Side-chain changes in a nanobody designed against a VRR-NUC domain protein

The starting design is a nanobody that sets all three of its complementarity-determining regions (CDRs) against a largely helical surface of its target, a VRR-NUC domain-containing protein from unclassified Caudoviricetes. All structures and binding changes described here are computational predictions, untested by experiment.

Target sequence: MRAFKVLLYLPLEATIMLERDVVKSIMNMLKKEYPGFWFKTHGGPFQIAGLPDILGCHKGKFIGIEVKLPGKEKNLTQKQKDIINKINLAGGIAFMATSAEYTRRRLHEKFRKTPTIPRRTRRSV

Starting nanobody: QVQLVESGGGLVQAGGSLRLSCAASRRLDNLDAMAWFRQAPGKEREFVAKIDLVGDTKTYGDSVKGRFTISRDNAEYLVYLQMDSLKPEDTAVYYCAAGFFPFGGFDEGDVIYWGQGTQVTVSS

Modelled complex:
């Protein structure tokens, strides 16, 4: 068998997007642009049901990111929604994301302070 | 704890317009979506409109598309529902709602905070 026949039978990996590839892309972006502590939640024998795929801490905020493939956003389970709700209600930041660019945009908005400008409530004294 | 307060309801003639407002009692920095639901007498509560607070995606129920417009004012922590070309079947109590899910099938189970409701009555 010549090497050319082996190459002709290989599938094109570039046409298959897996959720783990999206997770890796988001993790790479987070480590470069959002300094803190970041980890993936796979492989624990005591994992809580619905735990986000990515957990971390940035600027004192607990952050959870549930990852879905683009076009599969409706695959978010009720247990995943419940955990996202719990994190947000506790003062953390949690959301579902489909790409590193989407994640960057969401974190930019969440960490952008909207100033409450005291000058709009000027004293008349 | 966030409280939502609706205003702008009332009586209007068919073909008329109303603008509903929803004000939050506290900052909504962590909320991802706000929505309007309505409940007519003897009917189940139904979805009317949603706006994503991160990004600019707006979603409407089929019965109100082209007649209703959802918008927000970030400086005032306000969400609006502009209701044009009103019909008697639009008569309902309208509820403001907020939650953390900007995507997908938005239903009552996705709502974290509810307003108390405001009555809209459209006379024929």
């Amino acid at each position: 068998m010549r090497a050319f026949k082996v190459l002709l039978y290989l599938p094109l990996e570039a046409t298959i997007m897996l959720e783990r590839d999206v997770v890796k892309s988001i993790m790479n972006m987070l480590k470069k642009e959002y300094p803190g502590f970041w980890f993936k939640t796979h492989g624990g024998p005591f994992q809580i049901a619905g735990l986000p795929d990515i957990l971390g801490c940035h600027k004192g905020k607990f952050i959870g990111i549930e990852v879905k493939l683009p076009g599969k956003e409706k695959n978010l389970t009720q247990k995943q929604k419940d955990i996202i709700n719990k994190i947000n209600l506790a003062g953390g930041i949690a959301f579902m994301a489909t790409s590193a660019e989407y994640t960057r945009r969401r974190l930019h908005e969440k960490f952008r302070k909207t100033p409450t400008i005291p000058r709009r409530t000027r004293r008349s004294v | 704890q966030v409280q939502l307060v609706e205003s702008g309801g009332g009586l209007v003639q068919a073909g008329g317009s109303l603008r509903l407002s929803c004000a939050a009692s506290r900052r909504l920095d962590n909320l991802d979506a706000m929505a309007w639901f309505r409940q007519a007498p003897g009917k189940e509560r139904e979805f009317v409109a949603k706006i994503d607070l991160v990004g600019d995606t707006k979603t409407y129920g089929d019965s109100v598309k082209g007649r209703f417009t959802i918008s927000r004012d970030n400086a005032e922590y306000l969400v609006y529902l502009q209701m044009d070309s009103l019909k008697p079947e639009d008569t309902a109590v309208y509820y403001c709602a907020a939650g953390f899910f900007p995507f997908g099938g938005f239903d009552e189970g996705d709502v974290i905070y509810w307003g108390q409701g405001t009555q809209v009555t459209v006379s024929s």

Residues are numbered sequentially along each chain, not by an antibody scheme. In CDR1, Asn30 makes a backbone hydrogen bond to target Lys110, and Asp32 forms salt bridges with target Arg106 and Lys110. Val54 of CDR2 rests on target Arg106 and Glu109. CDR3 presents Phe100 to target Asn85, Asn88 and Leu89, Phe101 to target Leu76, Lys81, Ile84 and Asn85, and Phe103 to target Glu73, Met96 and Tyr102. Further along that loop, Asp110 pairs with target Lys81 and Ile112 lies against target Asn85. Each design is made from and compared with the template, the best design so far.

The first design combines D29G, D32L, F103D and I112L, and its predicted binding is weaker. No reliable complex emerges, so only the old contacts offer clues. Leucine cannot replace the salt bridges of binder Asp32, and aspartate at 103 would bring negative charge near target Glu73 and the nonpolar Met96. Either could contribute.

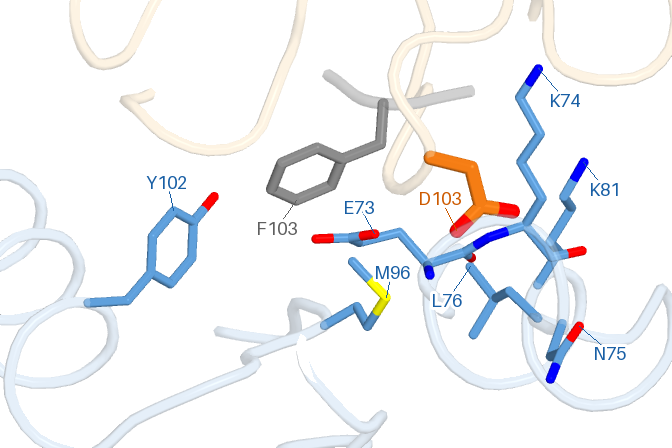
F103D is overlaid on the template's pose near target Glu73, Met96 and Tyr102, with the old side chain gray, the new one orange and target residues blue. The close-ups each come from a single predicted structure, whose polar contacts are dashed; only those that persist from model to model count as bonds in the text.

R27G with L31T also weakens predicted binding. Binder Arg27 and Leu31 only graze target Thr114 and Lys110, respectively, and the variant cannot be placed with confidence, so the contacts do not explain the loss.

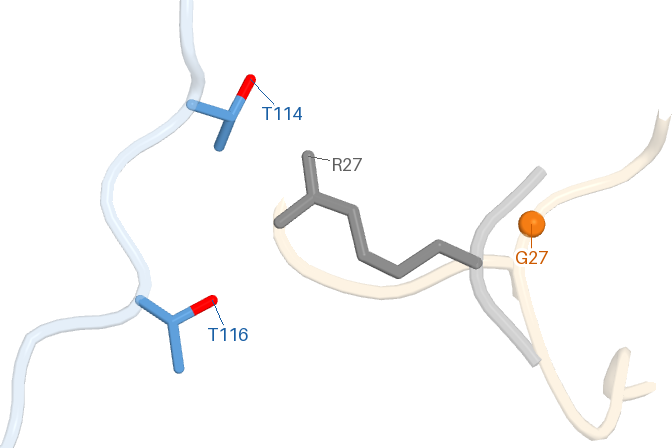
R27G is overlaid on the template's pose beside target Thr114 and Thr116.

With D29S and G99S, predicted binding is stronger, and this design becomes the template. Binder Ser29 makes a backbone hydrogen bond to target Lys110, which the aspartate only brushed, while position 99 has no consistent contact in either form. The new bond may help, although binder Phe103 loses its packing against target Tyr102 and neither mutation is tested alone.

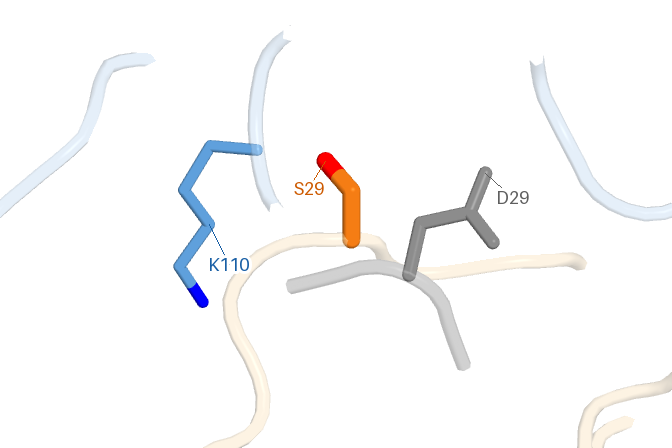
D29S is shown with target Lys110.

Y113I leaves predicted binding essentially unchanged and is not kept. Isoleucine gives up the tyrosine's contact with target Leu89, which suggests that this contact contributes little.

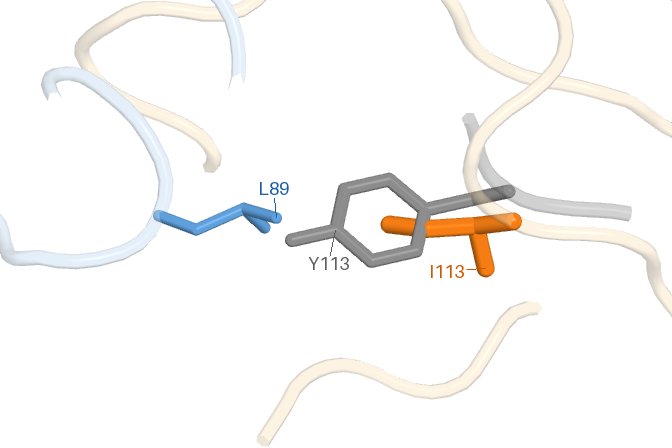
Y113I is shown beside target Leu89.

The CDR2 mutations V54L and G55D strengthen predicted binding, and both are carried forward. Where the template's valine rests only on target Arg106, the longer leucine also reaches Tyr102, Arg105 and Glu109. It plausibly suits a surface formed by an aromatic ring and the hydrocarbon stems of charged side chains. Binder Asp55 just reaches target Arg105, binder Asp52 gains a salt bridge with target Arg106, and binder Phe103 regains target Tyr102.

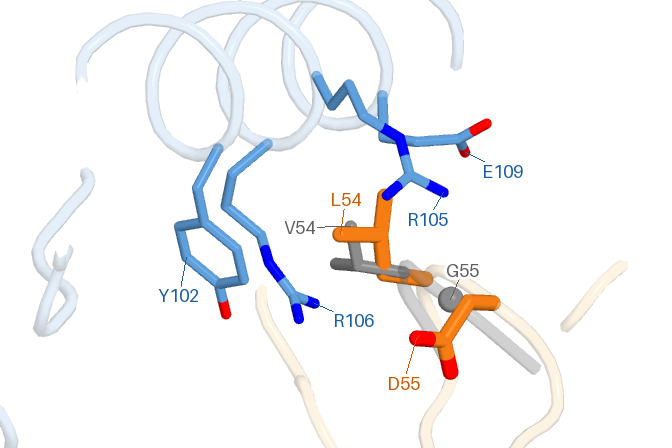
V54L and G55D are shown with target Tyr102, Arg105, Arg106 and Glu109.

L53I together with F101R makes predicted binding much weaker, leaving no dependable model of the complex. Binder Leu53 has no stable contact to lose, so suspicion falls on position 101. There arginine would replace a ring lying against target Leu76 and Ile84 and put a positive charge beside target Lys81.

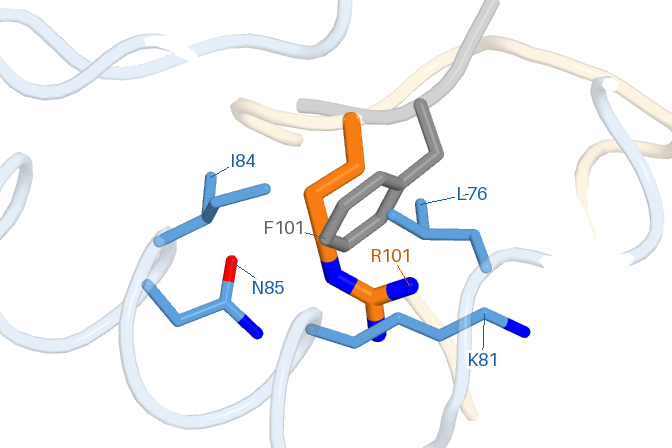
F101R is shown among target Leu76, Lys81, Ile84 and Asn85.

F100I alone gives much weaker predicted binding. The phenylalanine spans target Asn85, Asn88 and Leu89, whereas the variant has no well-defined placement. Hydrophobicity by itself seems insufficient, perhaps because a branched side chain cannot cover the helix as a flat ring does.

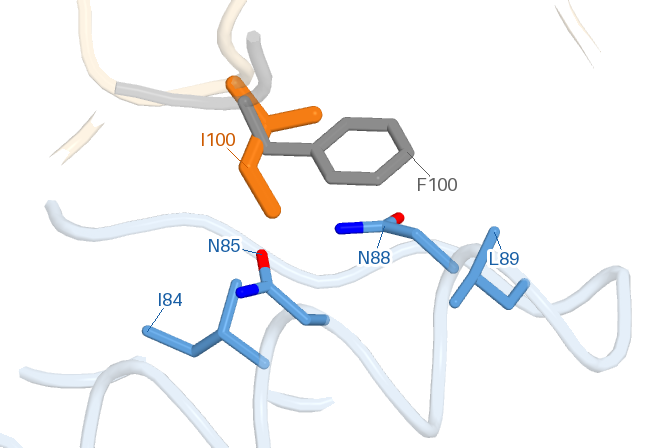
F100I is shown with target Ile84, Asn85, Asn88 and Leu89.

Predicted binding is much stronger with N30I, which joins the template. The backbone hydrogen bond to target Lys110 survives, but the asparagine's bond to the backbone of target Gly92 is lost, as is the contact of binder Phe100 with target Asn85. Binder Arg27 now lies against target Thr114 and near the like-charged target Arg112. Isoleucine may settle CDR1 differently, but these contacts do not account for so large a gain.

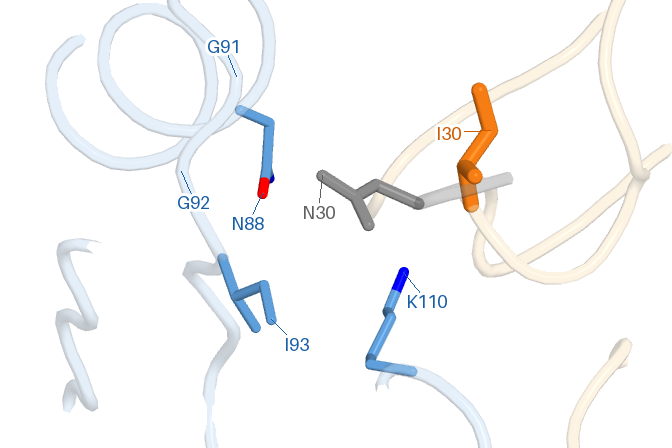
N30I is shown near target Asn88, Gly92, Ile93 and Lys110.

A design carrying R27A, D32Q, L53D and D110W is predicted to bind much more weakly. The nanobody shifts, and its Ala27 loses hold of the target. Binder Gln32 bonds to the backbone of target Ala94 but forfeits the salt bridges to target Arg106 and Lys110, while binder Trp110 touches target Lys81 without pairing with its charge. New salt bridges from binder Asp53 to target Arg106 and binder Asp55 to target Arg105 apparently do not compensate.

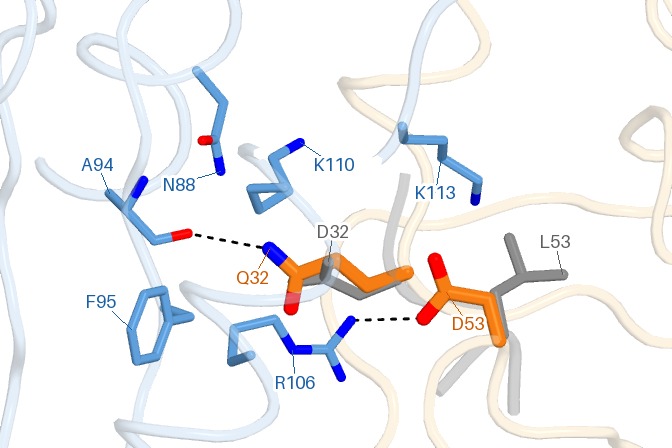
D32Q and L53D are shown with target Ala94, Arg106 and Lys110.

Combining the reversion S29D with L54F greatly weakens predicted binding. Binder residue 29 loses its backbone bond to target Lys110. The phenylalanine keeps the leucine's partners and adds target Glu109, but binder Asp52 no longer pairs with target Arg106. The added packing may come at the expense of polar contacts, though the mutations' effects cannot be separated.

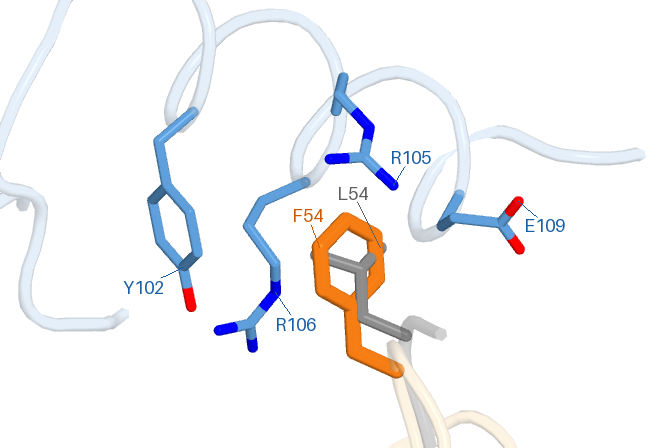
L54F is shown against target Tyr102, Arg105, Arg106 and Glu109.

For L54A, K58I, F101L and I112T, predicted binding is again much weaker. Binder Ala54 retains the leucine's partners, and position 58 still has no lasting contact. The visible losses lie in CDR3: Leu101 no longer reaches target Leu76 or Asn85, Thr112 leaves target Leu89 and only skims Asn85, and Phe103 comes away from all its partners. This thinner packing is a likely cause.

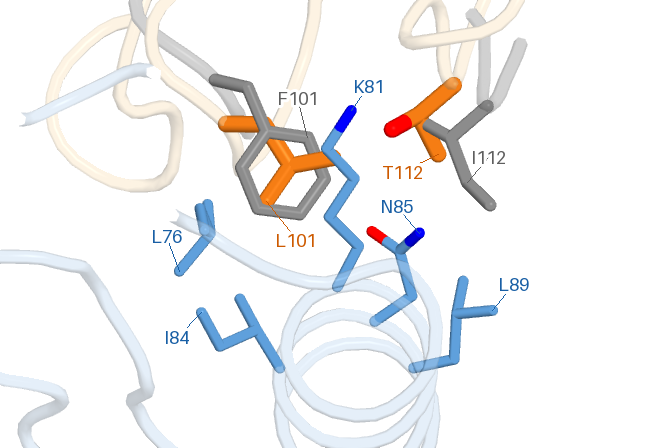
F101L and I112T are shown with target Leu76, Lys81, Ile84, Asn85 and Leu89.

D32V with Y113R yields far weaker predicted binding and no trustworthy bound structure. Valine cannot pair with target Arg106 and Lys110. Since binder Tyr113 was replaced earlier at no evident cost, the missing acid is the likelier explanation, although arginine near target Leu89 could carry its own penalty.

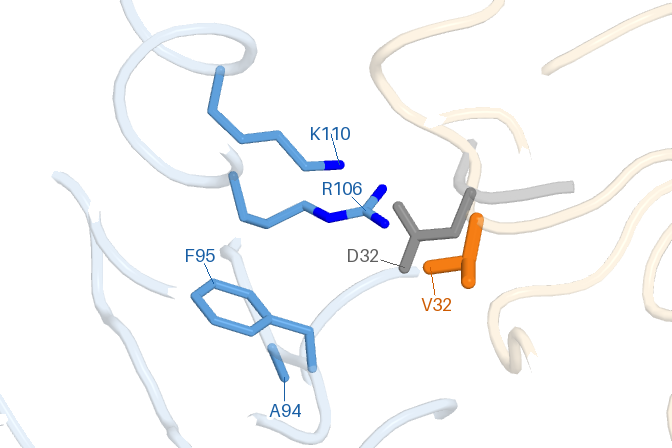
D32V is shown with target Ala94, Phe95, Arg106 and Lys110.

Predicted binding is also much weaker after L54G and F100P, and the nanobody's placement is uncertain. Glycine removes the side chain that covers target Tyr102, Arg105 and Arg106, and proline replaces the aromatic ring on target Asn88. Both may also alter the shape of their loops.

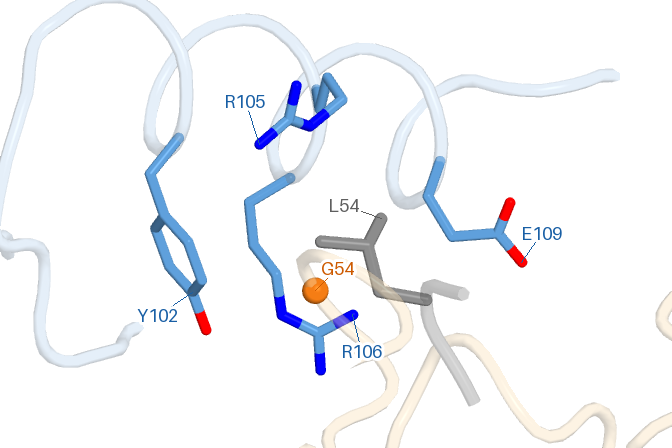
L54G is shown beside target Tyr102, Arg105, Arg106 and Glu109.

L31F, L53T, G105P and I112V together give stronger predicted binding and form the new template. Binder Thr53 hydrogen-bonds to target Arg106, which the leucine hardly reached. Binder Phe31 remains peripheral, and Pro105 makes no regular contact. Binder Val112 withdraws from target Leu89 and largely from Asn85, while binder Phe100 picks up target Leu89. The threonine hydroxyl is a plausible contributor, but its effect is not isolated.

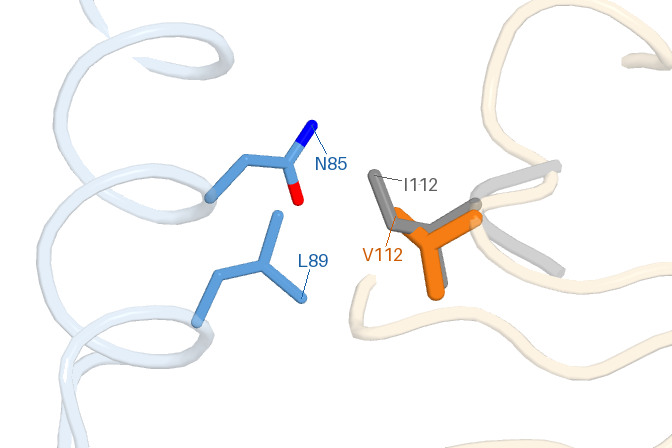
I112V is shown with target Asn85 and Leu89.

With D52K and T53V, predicted binding becomes much weaker. The salt bridge and hydrogen bond from these positions to target Arg106 both disappear, and binder Asp32 loses its pairing with target Lys110. A likely reading is that the arginine needs oxygen partners here: lysine repels it, and valine has threonine's shape without its hydroxyl.

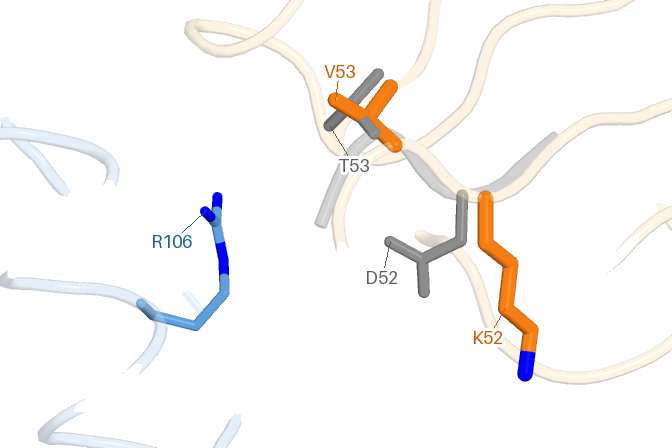
D52K and T53V are shown around target Arg106.

F100W and F103Y produce no appreciable change in predicted binding, so the template stands. Binder Trp100 keeps target Asn88 and Leu89 and adds Asn85. Binder Tyr103 stays on target Glu73 and Met96 and hydrogen-bonds to target Tyr102. Both sites appear to tolerate another aromatic residue, at least in combination.

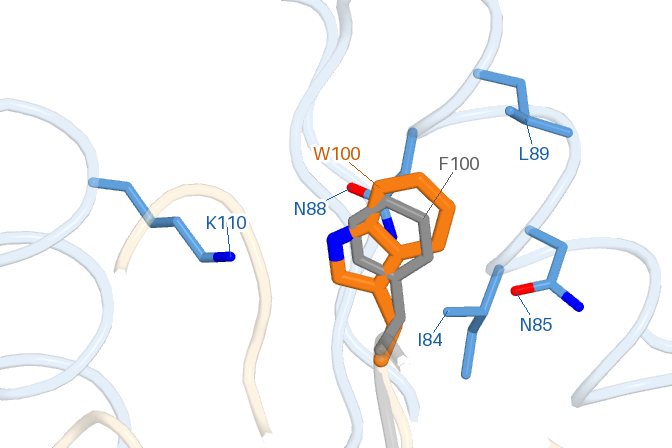
F100W is shown with target Ile84, Asn85, Asn88 and Leu89.

The prolines of R27P and F100P leave predicted binding far weaker. The nanobody moves, with its Pro100 meeting target Ile84 instead of Asn88 and Leu89. Target Arg112 loses both the hydrogen bond from binder Arg27 to its backbone and a salt bridge with Glu76 of the binder framework. These losses probably outweigh the contacts gained in the new position.

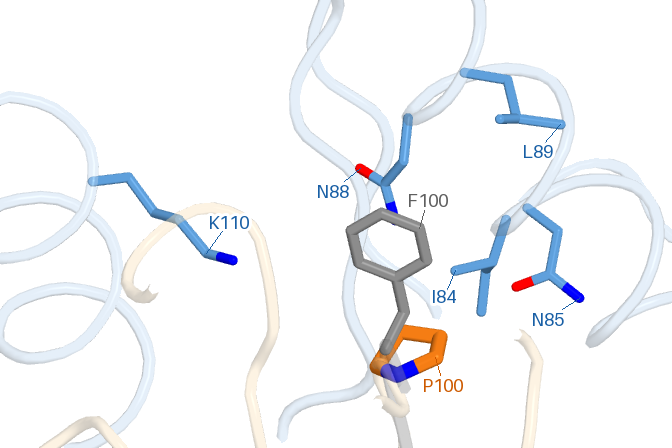
F100P is shown near target Ile84, Asn85, Asn88 and Leu89.

L54D with F100L likewise gives much weaker predicted binding, without a credible bound arrangement. Aspartate would place a charge where the leucine packs, close to target Glu109, and position 100 again loses its aromatic ring. Either mutation could be responsible.

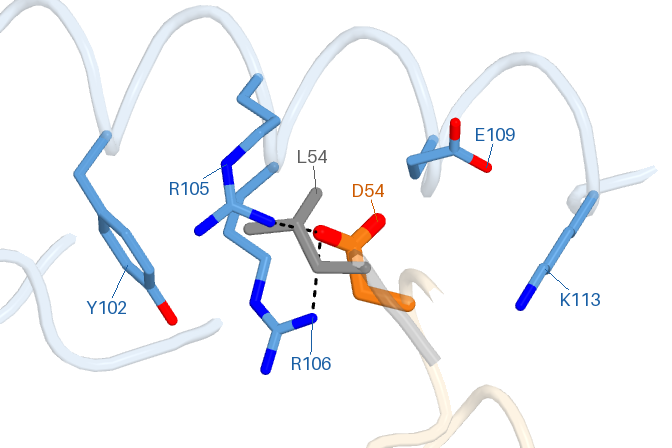
L54D is shown with target Tyr102, Arg105, Arg106 and Glu109.

The best design overall carries D29S, N30I, L31F, L53T, V54L, G55D, G99S, G105P and I112V, and its predicted binding is much stronger than that of the starting nanobody. Its interface is modelled with confidence and includes framework contacts, from binder Glu76 to target Arg112 and binder Tyr77 to target Arg119.

Final sequence: QVQLVESGGGLVQAGGSLRLSCAASRRLSIFDAMAWFRQAPGKEREFVAKIDTLDDTKTYGDSVKGRFTISRDNAEYLVYLQMDSLKPEDTAVYYCAASFFPFGPFDEGDVVYWGQGTQVTVSS

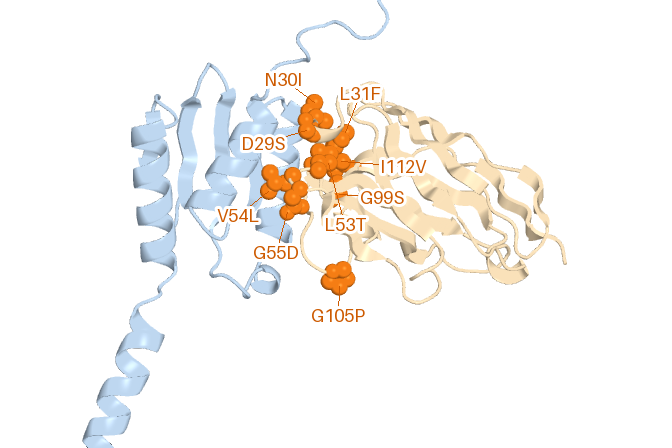
The final complex is shown with the target pale blue, the binder pale orange and side chains that differ from the start as orange spheres.

The predictions favor a binder that meets target Arg106 and Lys110 with acidic and polar groups: aspartates at binder positions 32 and 52, threonine at 53 and a hydrogen bond from the CDR1 backbone. They favor leucine at 54, against target Tyr102, Arg105 and Arg106, and isoleucine at 30, the only gain traced to a single mutation. In CDR3 they favor aromatic rings at 100, 101 and 103, with tryptophan at 100 and tyrosine at 103 tolerated together, while the packing of binder residues 112 and 113 seems dispensable. They disfavor a nonaromatic residue at 100, removal or reversal of the acids at 32 and 52, and charges at 54, 101 or 103. Of these cautions, only the first is supported by an isolated mutation, and the rest are inferred from combined changes.